Researcher: This site on the antitoxin SocA-like Panacea domain-containing protein mixes oily and aromatic side chains with charged ones. A binder has to cover the former without stranding the latter away from water or a partner.

The target sequence is: MEQSPQNISGFDITDVANWFLVKEPIQHKKLQKLCYYAVAWHYTLLDAPVCQNDEFQAWVHGPVNRKLFDKYKNKKWLPISKISEADVPEFDVLSEEVLEFVWESYGDSSGDRLERISHNEDPWKNARGTLRPKENSENVISVDDMKRFYGALFESAQLV

The starting minibinder is: GEARRQRYIVLAKAFIVAITADIEGLDRELARVVADHEAGGPMSDEDYEADVKDYKDTRALLLVRKARLQAMLRKLQAQ

Structure prediction before any mutation:
Amino acid sequence: MEQSPQNISGFDITDVANWFLVKEPIQHKKLQKLCYYAVAWHYTLLDAPVCQNDEFQAWVHGPVNRKLFDKYKNKKWLPISKISEADVPEFDVLSEEVLEFVWESYGDSSGDRLERISHNEDPWKNARGTLRPKENSENVISVDDMKRFYGALFESAQLV
Amino acid sequence: GEARRQRYIVLAKAFIVAITADIEGLDRELARVVADHEAGGPMSDEDYEADVKDYKDTRALLLVRKARLQAMLRKLQAQ
């Protein structure tokens, strides 16, 4: 019996994070949200993962990747330092175009604003379900919900 | 070339709609914040004014980014 790989990307979520950190130093909450939108839009636009370890959980303050959380939790509110371009791997052209448009769309918003935006979107809301607003959760945000929600935005944009 | 141009048109359109949806969501949430404060909600006037300013500043930034994407889209479509 043969199984097809579900995630064959040679990149990790930390490579996606580092791609954004080439632009400027970024506080952890904002970085988490940028990486969330990179993962969500990549699935939506290219129907494939941009990286491995790309699972986001529906925490009180928006989507959070556990691996990034563990890596950066000791920074607290201090900006994570900028990364040299030489230390970021080369993404495929199509993937990098998605990352560039995510940066163009979300990169000037604060982490608190991106949190507010994510709270009003189906993927986070559906993963929270009937949980109270301040109730902690490790519920996984569904890739199918990402594709459905952002895909509807994408489809409506193409009708113009 | 032409393939790249078509990809950028597709992307610009998608993210323009996403930014527009974000602006509309912010406007709805601001309306709720204003209504709650006018009804005597618990937020202090100082915190309320700071919150309203932050909504408006974020909205202004999104409008600038939307305009840049719209200009890019127009250039791409003019061929």
């Amino acid at each position: 019996m043969e199984q097809s790989p579900q995630n064959i990307s040679g990149f990790d979520i930390t490579d996606v994070a580092n791609w954004f950190l080439v632009k400027e130093p970024i506080q952890h909450k904002k970085l988490q949200k940028l990486c969330y939108y990179a993962v969500a839009w990549h699935y939506t636009l290219l129907d494939a993962p941009v990286c491995q370890n790309d699972e986001f959980q529906a925490w009180v303050h928006g989507p959070v990747n556990r691996k990034l959380f563990d890596k950066y939790k000791n920074k607290k509110w201090l900006p994570i330092s900028k990364i040299s371009e030489a230390d970021v791997p080369e993404f495929d052209v199509l993937s990098e175009e998605v990352l560039e448009f995510v940066w163009e769309s979300y990169g000037d918003s604060s982490g608190d604003r991106l949190e507010r935006i994510s709270h009003n979107e189906d993927p986070w809301k559906n993963a929270r379900g009937t949980l109270r607003p301040k109730e902690n959760s490790e519920n996984v945000i569904s890739v199918d919900d990402m594709k459905r929600f952002y895909g509807a935005l994408f489809e409506s944009a193409q009708l113009v | 070339g032409e393939a790249r141009r078509q990809r950028y048109i597709v992307l610009a359109k998608a993210f323009i709609v996403a930014i527009t949806a974000d602006i509309e969501g912010l406007d709805r949430e601001l309306a709720r914040v204003v209504a709650d404060h006018e009804a005597g909600g618990p937020m202090s006037d100082e915190d309320y004014e700071a919150d309203v300013k932050d909504y408006k500043d974020t909205r202004a930034l999104l409008l600038v980014r939307k305009a840049r994407l719209q200009a890019m889209l127009r250039k791409l479509q003019a061929q």

How do they meet?

Modeller: Every structure here is computed, and every verdict on binding is a prediction from a modelled interface score, not a measurement. The binder uses two helices. The first lays L11, A14, F15, V17 and A18 against a target patch that includes W41, L45, F101, L153 and F154. The second brings D51, D54, Y55 and T58 to the target's R113 and R116, and R65 to its E104 and D108.

Researcher: With the start as the current lead, what does T58->R do?

Modeller: It gives a far poorer predicted binder. T58, on the binder's second helix, rests against the target's R113, while the mutant has no reliable placement. Setting a long, positive side chain beside another arginine plausibly causes both crowding and repulsion.

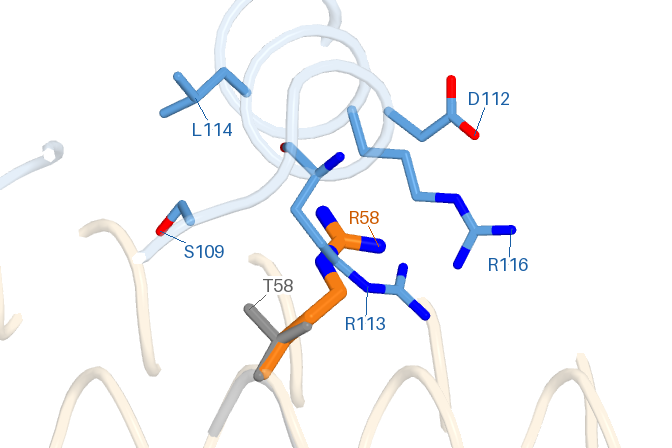
T58->R laid onto the earlier pose, with the old side chain gray, the new one orange and target residues, including R113 and R116, blue. Dashes in these pictures mark polar contacts in a single prediction; some don't hold up in repeat predictions, and the text doesn't count them.

Researcher: And F15->Q, on the first helix?

Modeller: That is predicted to weaken binding greatly. The binder's F15 nestles among the target's W41, L45, F101, V102, S105 and Y106. With glutamine, no dependable arrangement emerges, probably because a polar amide cannot stand in for a broad nonpolar ring.

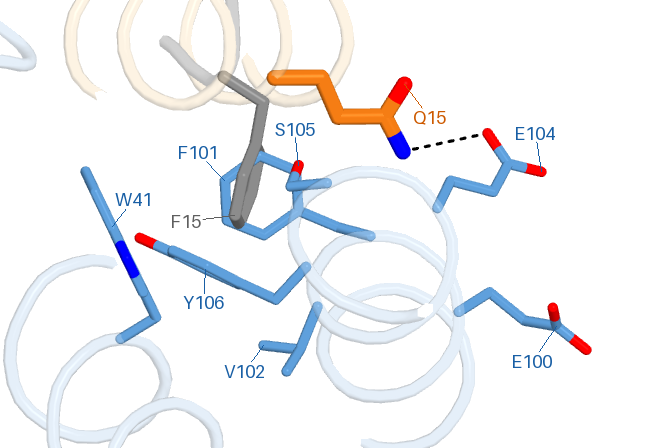
F15->Q with target residues including W41, F101, V102, S105 and Y106.

Researcher: What about L26->R, further along that helix?

Modeller: It is far inferior by the score. The leucine only grazes the target's R113, yet the mutant cannot be placed with any certainty. So small a contact hardly explains the loss, though the added positive charge may be repelled by that arginine.

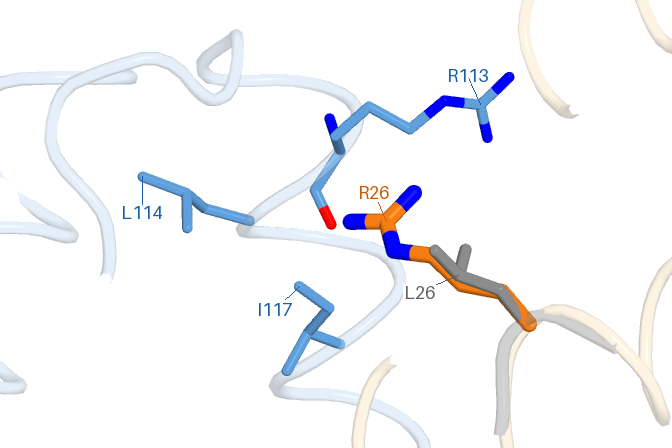
L26->R laid onto the earlier pose, beside the target's R113, L114 and I117.

Researcher: How does A14->Q fare?

Modeller: It is expected to be a weaker binder. A14, on the binder's first helix, touches the target's F154. With glutamine the binder sits differently, and the new side chain merely brushes the target's E97. An amide may be poorly suited to the aromatic surroundings of the original position.

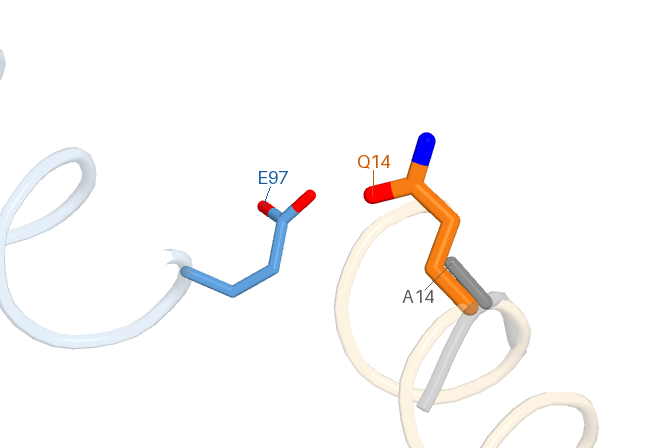
A14->Q near the target's E97, with the old binder laid onto the new pose.

Researcher: What happens with R7->N?

Modeller: The replacement is predicted to be harmful. R7, early in the binder's first helix, lies against the target's L94 and forms a salt bridge with its E97. Asparagine keeps only a hydrogen bond to E97, and the binder's L11 loses touch with the target's L45. Arginine's reach and charge both seem useful.

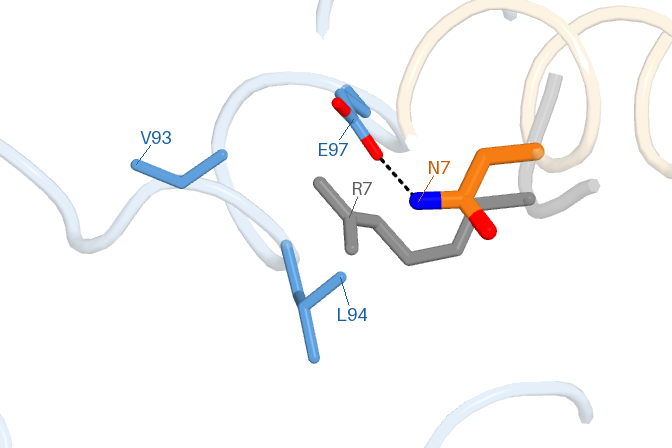
R7->N with the target's V93, L94 and E97.

Researcher: And A14->T?

Modeller: This mutant is a better predicted binder and becomes the current lead. Where alanine meets only the target's F154, threonine also reaches its W41. Elsewhere, binder M72 gains contact with target E104, while binder L11 parts from target L45. The compact, branched side chain probably fills space that alanine leaves empty.

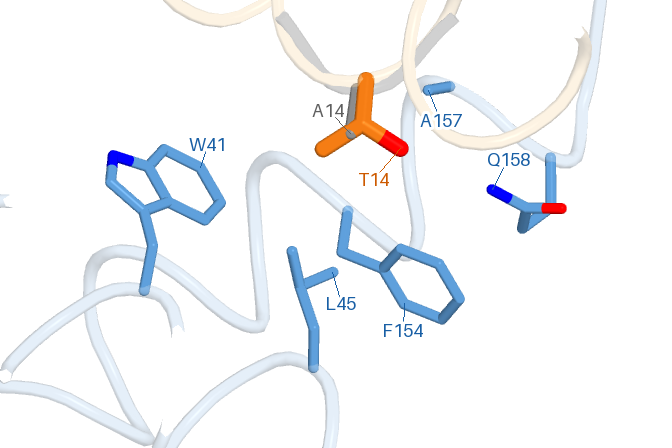
A14->T with target residues including W41, L45 and F154.

Researcher: On that background, what does D54->W do?

Modeller: It is predicted to weaken binding sharply. In the current lead, D54 on the second helix forms a salt bridge with the target's R116. Tryptophan finds no lasting partner, and the binder adopts a different pose. The lost charge, the added bulk or both could be responsible.

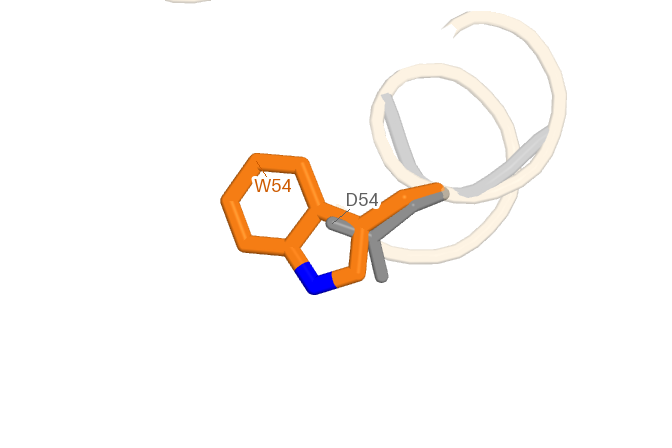
D54->W with the old binder laid onto the new pose and no target residue close enough to draw.

Researcher: What about F15->Y?

Modeller: It is a much poorer predicted binder. Phenylalanine sits among the target's W41, F101, V102, S105 and Y106. Tyrosine, in a shifted pose, instead meets the target's L45, L46 and L94 and hydrogen-bonds to the backbone of L94 and V98. The binder's D22 and T58 both lose target I117, and T58 also loses target R113. The original pocket apparently cannot accommodate the hydroxyl.

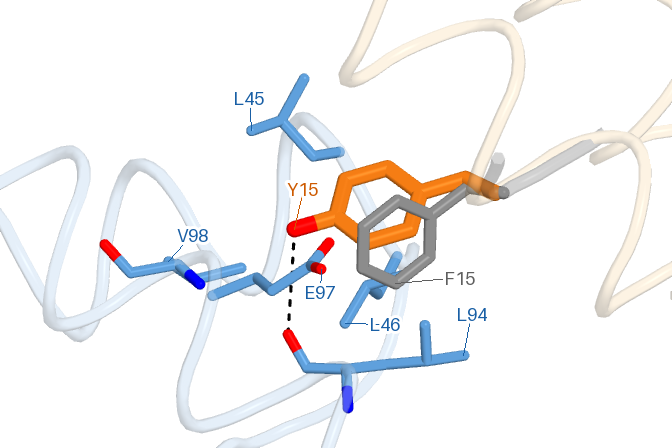
F15->Y near the target's L45, L46, L94 and V98, with the old binder laid onto the new pose.

Researcher: And F15->R?

Modeller: By the score, it is far inferior. Arginine stays against the target's F101, S105 and Y106 and hydrogen-bonds to S105, but gives up W41 and V102. The binder's Y8 and M72 also lose target F101, and its L11 trades target E97 for L45. The hydrogen bond probably cannot repay the cost of putting a charge in an oily pocket.

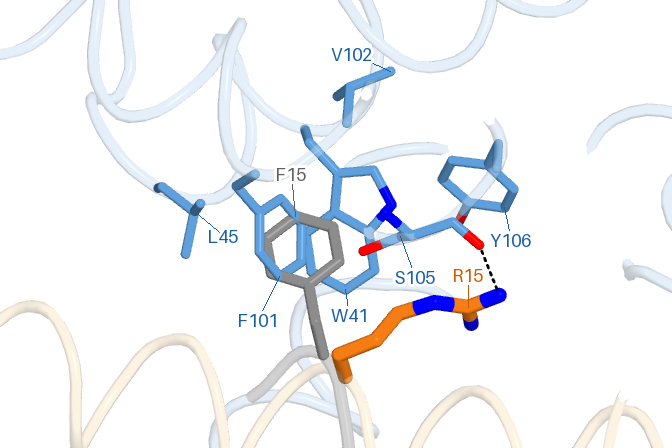
F15->R with target residues including W41, F101, S105 and Y106.

Researcher: How does Y55->I compare?

Modeller: It is predicted to strengthen binding, so the current lead becomes A14->T/Y55->I. The tyrosine, on the second helix, leans on the target's R116 and hydrogen-bonds to it. Isoleucine keeps the contact without the bond. Meanwhile, binder E29 settles against R116 in a salt bridge, and binder A21 reaches target L153. The smaller side chain may leave room for that charge pair to form.

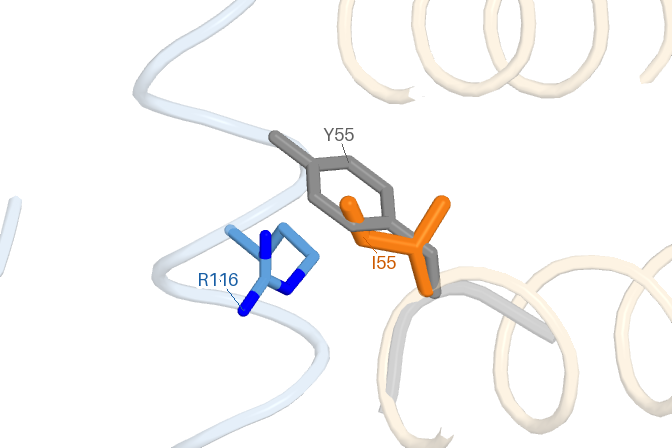
Y55->I beside the target's R116.

Researcher: What does F15->I give?

Modeller: A poorer predicted binder. Isoleucine retains the target's W41 and S105 but loses the ring's contacts with L45, F101, V102 and Y106, and binder A21 leaves target L153. Being nonpolar seems to limit the damage, but isoleucine appears too small to fill the pocket.

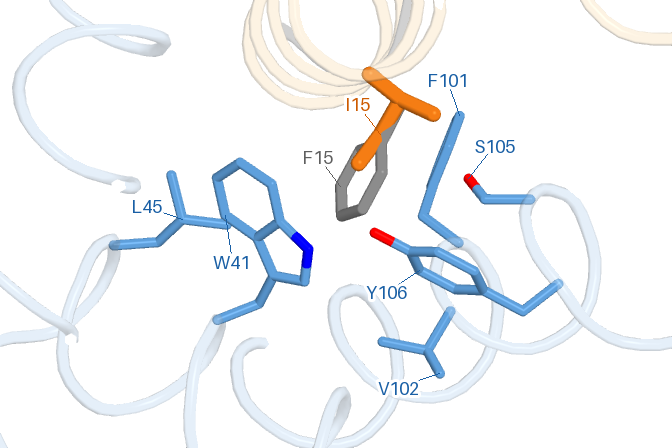
F15->I with target residues including W41, L45, F101 and S105.

Researcher: And D57->N, on the second helix?

Modeller: It is predicted to be harmless, with no real gain, so the current lead keeps aspartate. A salt bridge to the target's R113 dwindles to a glancing touch. That pair seems to contribute little, perhaps because water competes well for both charges.

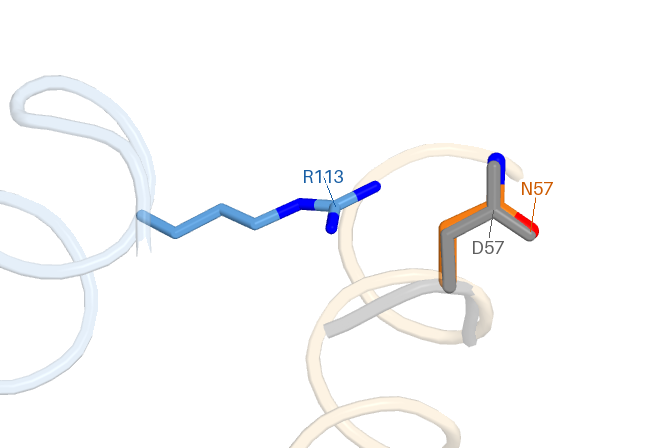
D57->N beside the target's R113.

Researcher: What happens with F15->H?

Modeller: The mutant is expected to be a far weaker binder. Of phenylalanine's target partners, histidine keeps just F101 and S105, hydrogen-bonding to the latter. Binder A21 loses target L153, and binder R68 loses its salt bridge to target E104. A smaller, polar ring seems a poor match even though it is aromatic.

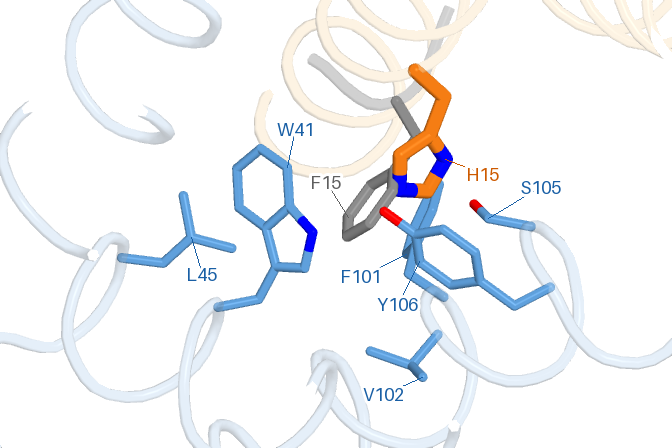
F15->H with target residues including W41, F101, S105 and Y106.

Researcher: What about R65->V?

Modeller: It is superior by the score, making A14->T/Y55->I/R65->V the current lead. Just before this replacement, R65 on the second helix lies against the target's S105 and hydrogen-bonds to its backbone and to target S109. Valine simply rests on S105. Binder A21 loses target L153, and binder D57 loses its salt bridge to target R113. These contacts do not explain the gain. Possibly a short, uncharged side chain costs less to immobilize and remove from water.

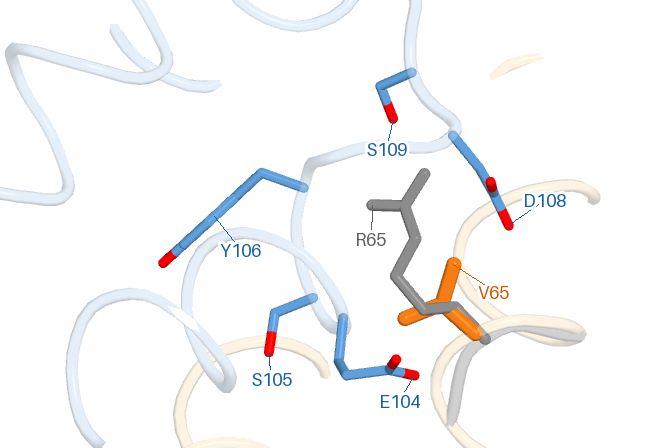
R65->V with target residues including E104, S105, D108 and S109.

Researcher: How does V10->T fare?

Modeller: It is about level by the score and is not carried forward. The valine, on the first helix, skims the target's F154 and Q158, while threonine sits more firmly on F154. Their similar shapes may explain why the exchange matters so little.

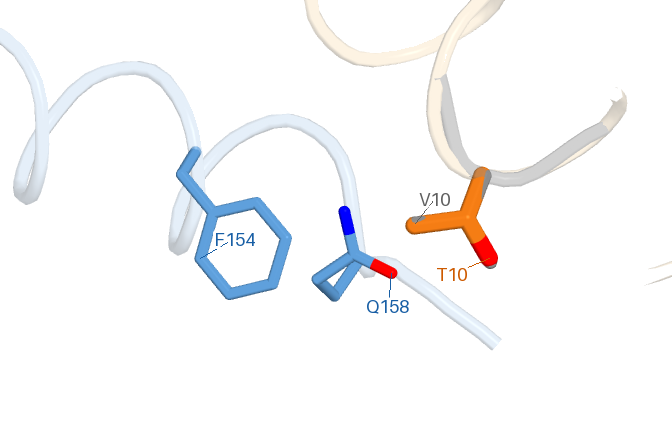
V10->T beside the target's F154 and Q158.

Researcher: And D22->F?

Modeller: That replacement is predicted to be very harmful. D22, on the binder's first helix, touches the target's I117 and lies close to its E121, another negative charge. Phenylalanine would remove that repulsion, yet the mutant has no trustworthy bound arrangement. The ring may be too bulky, though the contacts do not settle the cause.

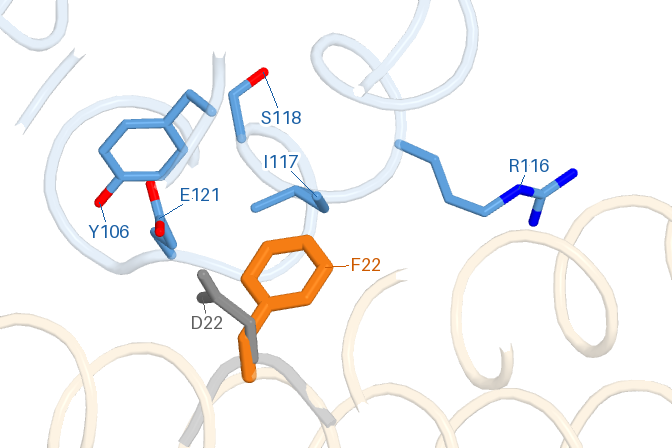
D22->F laid onto the earlier pose, near target residues including Y106, I117 and E121.

Researcher: What does T14->M do?

Modeller: Predicted binding is about unchanged, so threonine stays. Methionine keeps the target's W41 and F154 and adds its L45, L153 and A157. The binder's K13 and V17 also gain target A157 and S156, respectively. The broader contact may be offset by the cost of ordering a flexible chain. Since methionine fits, glutamine's trouble here is more likely its amide than its length.

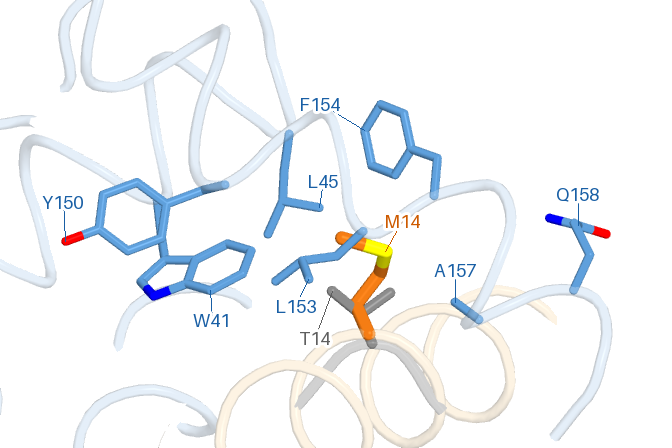
T14->M with target residues including W41, L45, L153, F154 and A157.

Researcher: Which design comes out best overall?

Modeller: A14->T/Y55->I/R65->V, a far better predicted binder than the start, with a confidently modelled interface.

Its sequence is: GEARRQRYIVLAKTFIVAITADIEGLDRELARVVADHEAGGPMSDEDYEADVKDIKDTRALLLVVKARLQAMLRKLQAQ

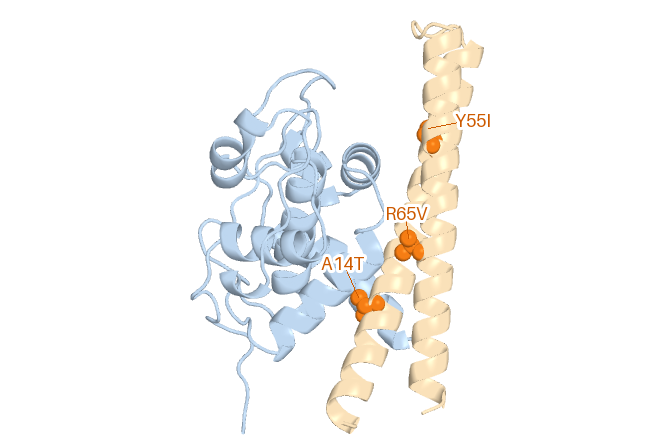
The final complex, with the target pale blue, the binder pale orange and the side chains from A14->T/Y55->I/R65->V as orange spheres.

Researcher: So what does this target want from a binder?

Modeller: The predictions favor a first helix anchored by phenylalanine at 15, in the pocket formed by the target's W41, L45, F101, V102, S105 and Y106. Isoleucine there is inferior, and glutamine, histidine, tyrosine and arginine are far inferior. At binder position 14 they favor threonine or methionine, which reach both target W41 and F154, over alanine or glutamine. At 7 they favor arginine, pairing with target E97.

Around the target's R116, the favored design gathers the binder's acidic E29, D51 and D54, with isoleucine in place of tyrosine at 55. At binder position 65, valine against target S105 is preferred to arginine. Binder positions 10 and 57 each tolerate a replacement of similar shape.

The predictions argue against arginine at binder positions 26 and 58, next to the target's R113, and against large aromatic rings in place of the binder's D22 and D54. Overall, they favor side chains whose size and polarity match their surroundings, and extra contacts or hydrogen bonds alone do not ensure a better predicted binder.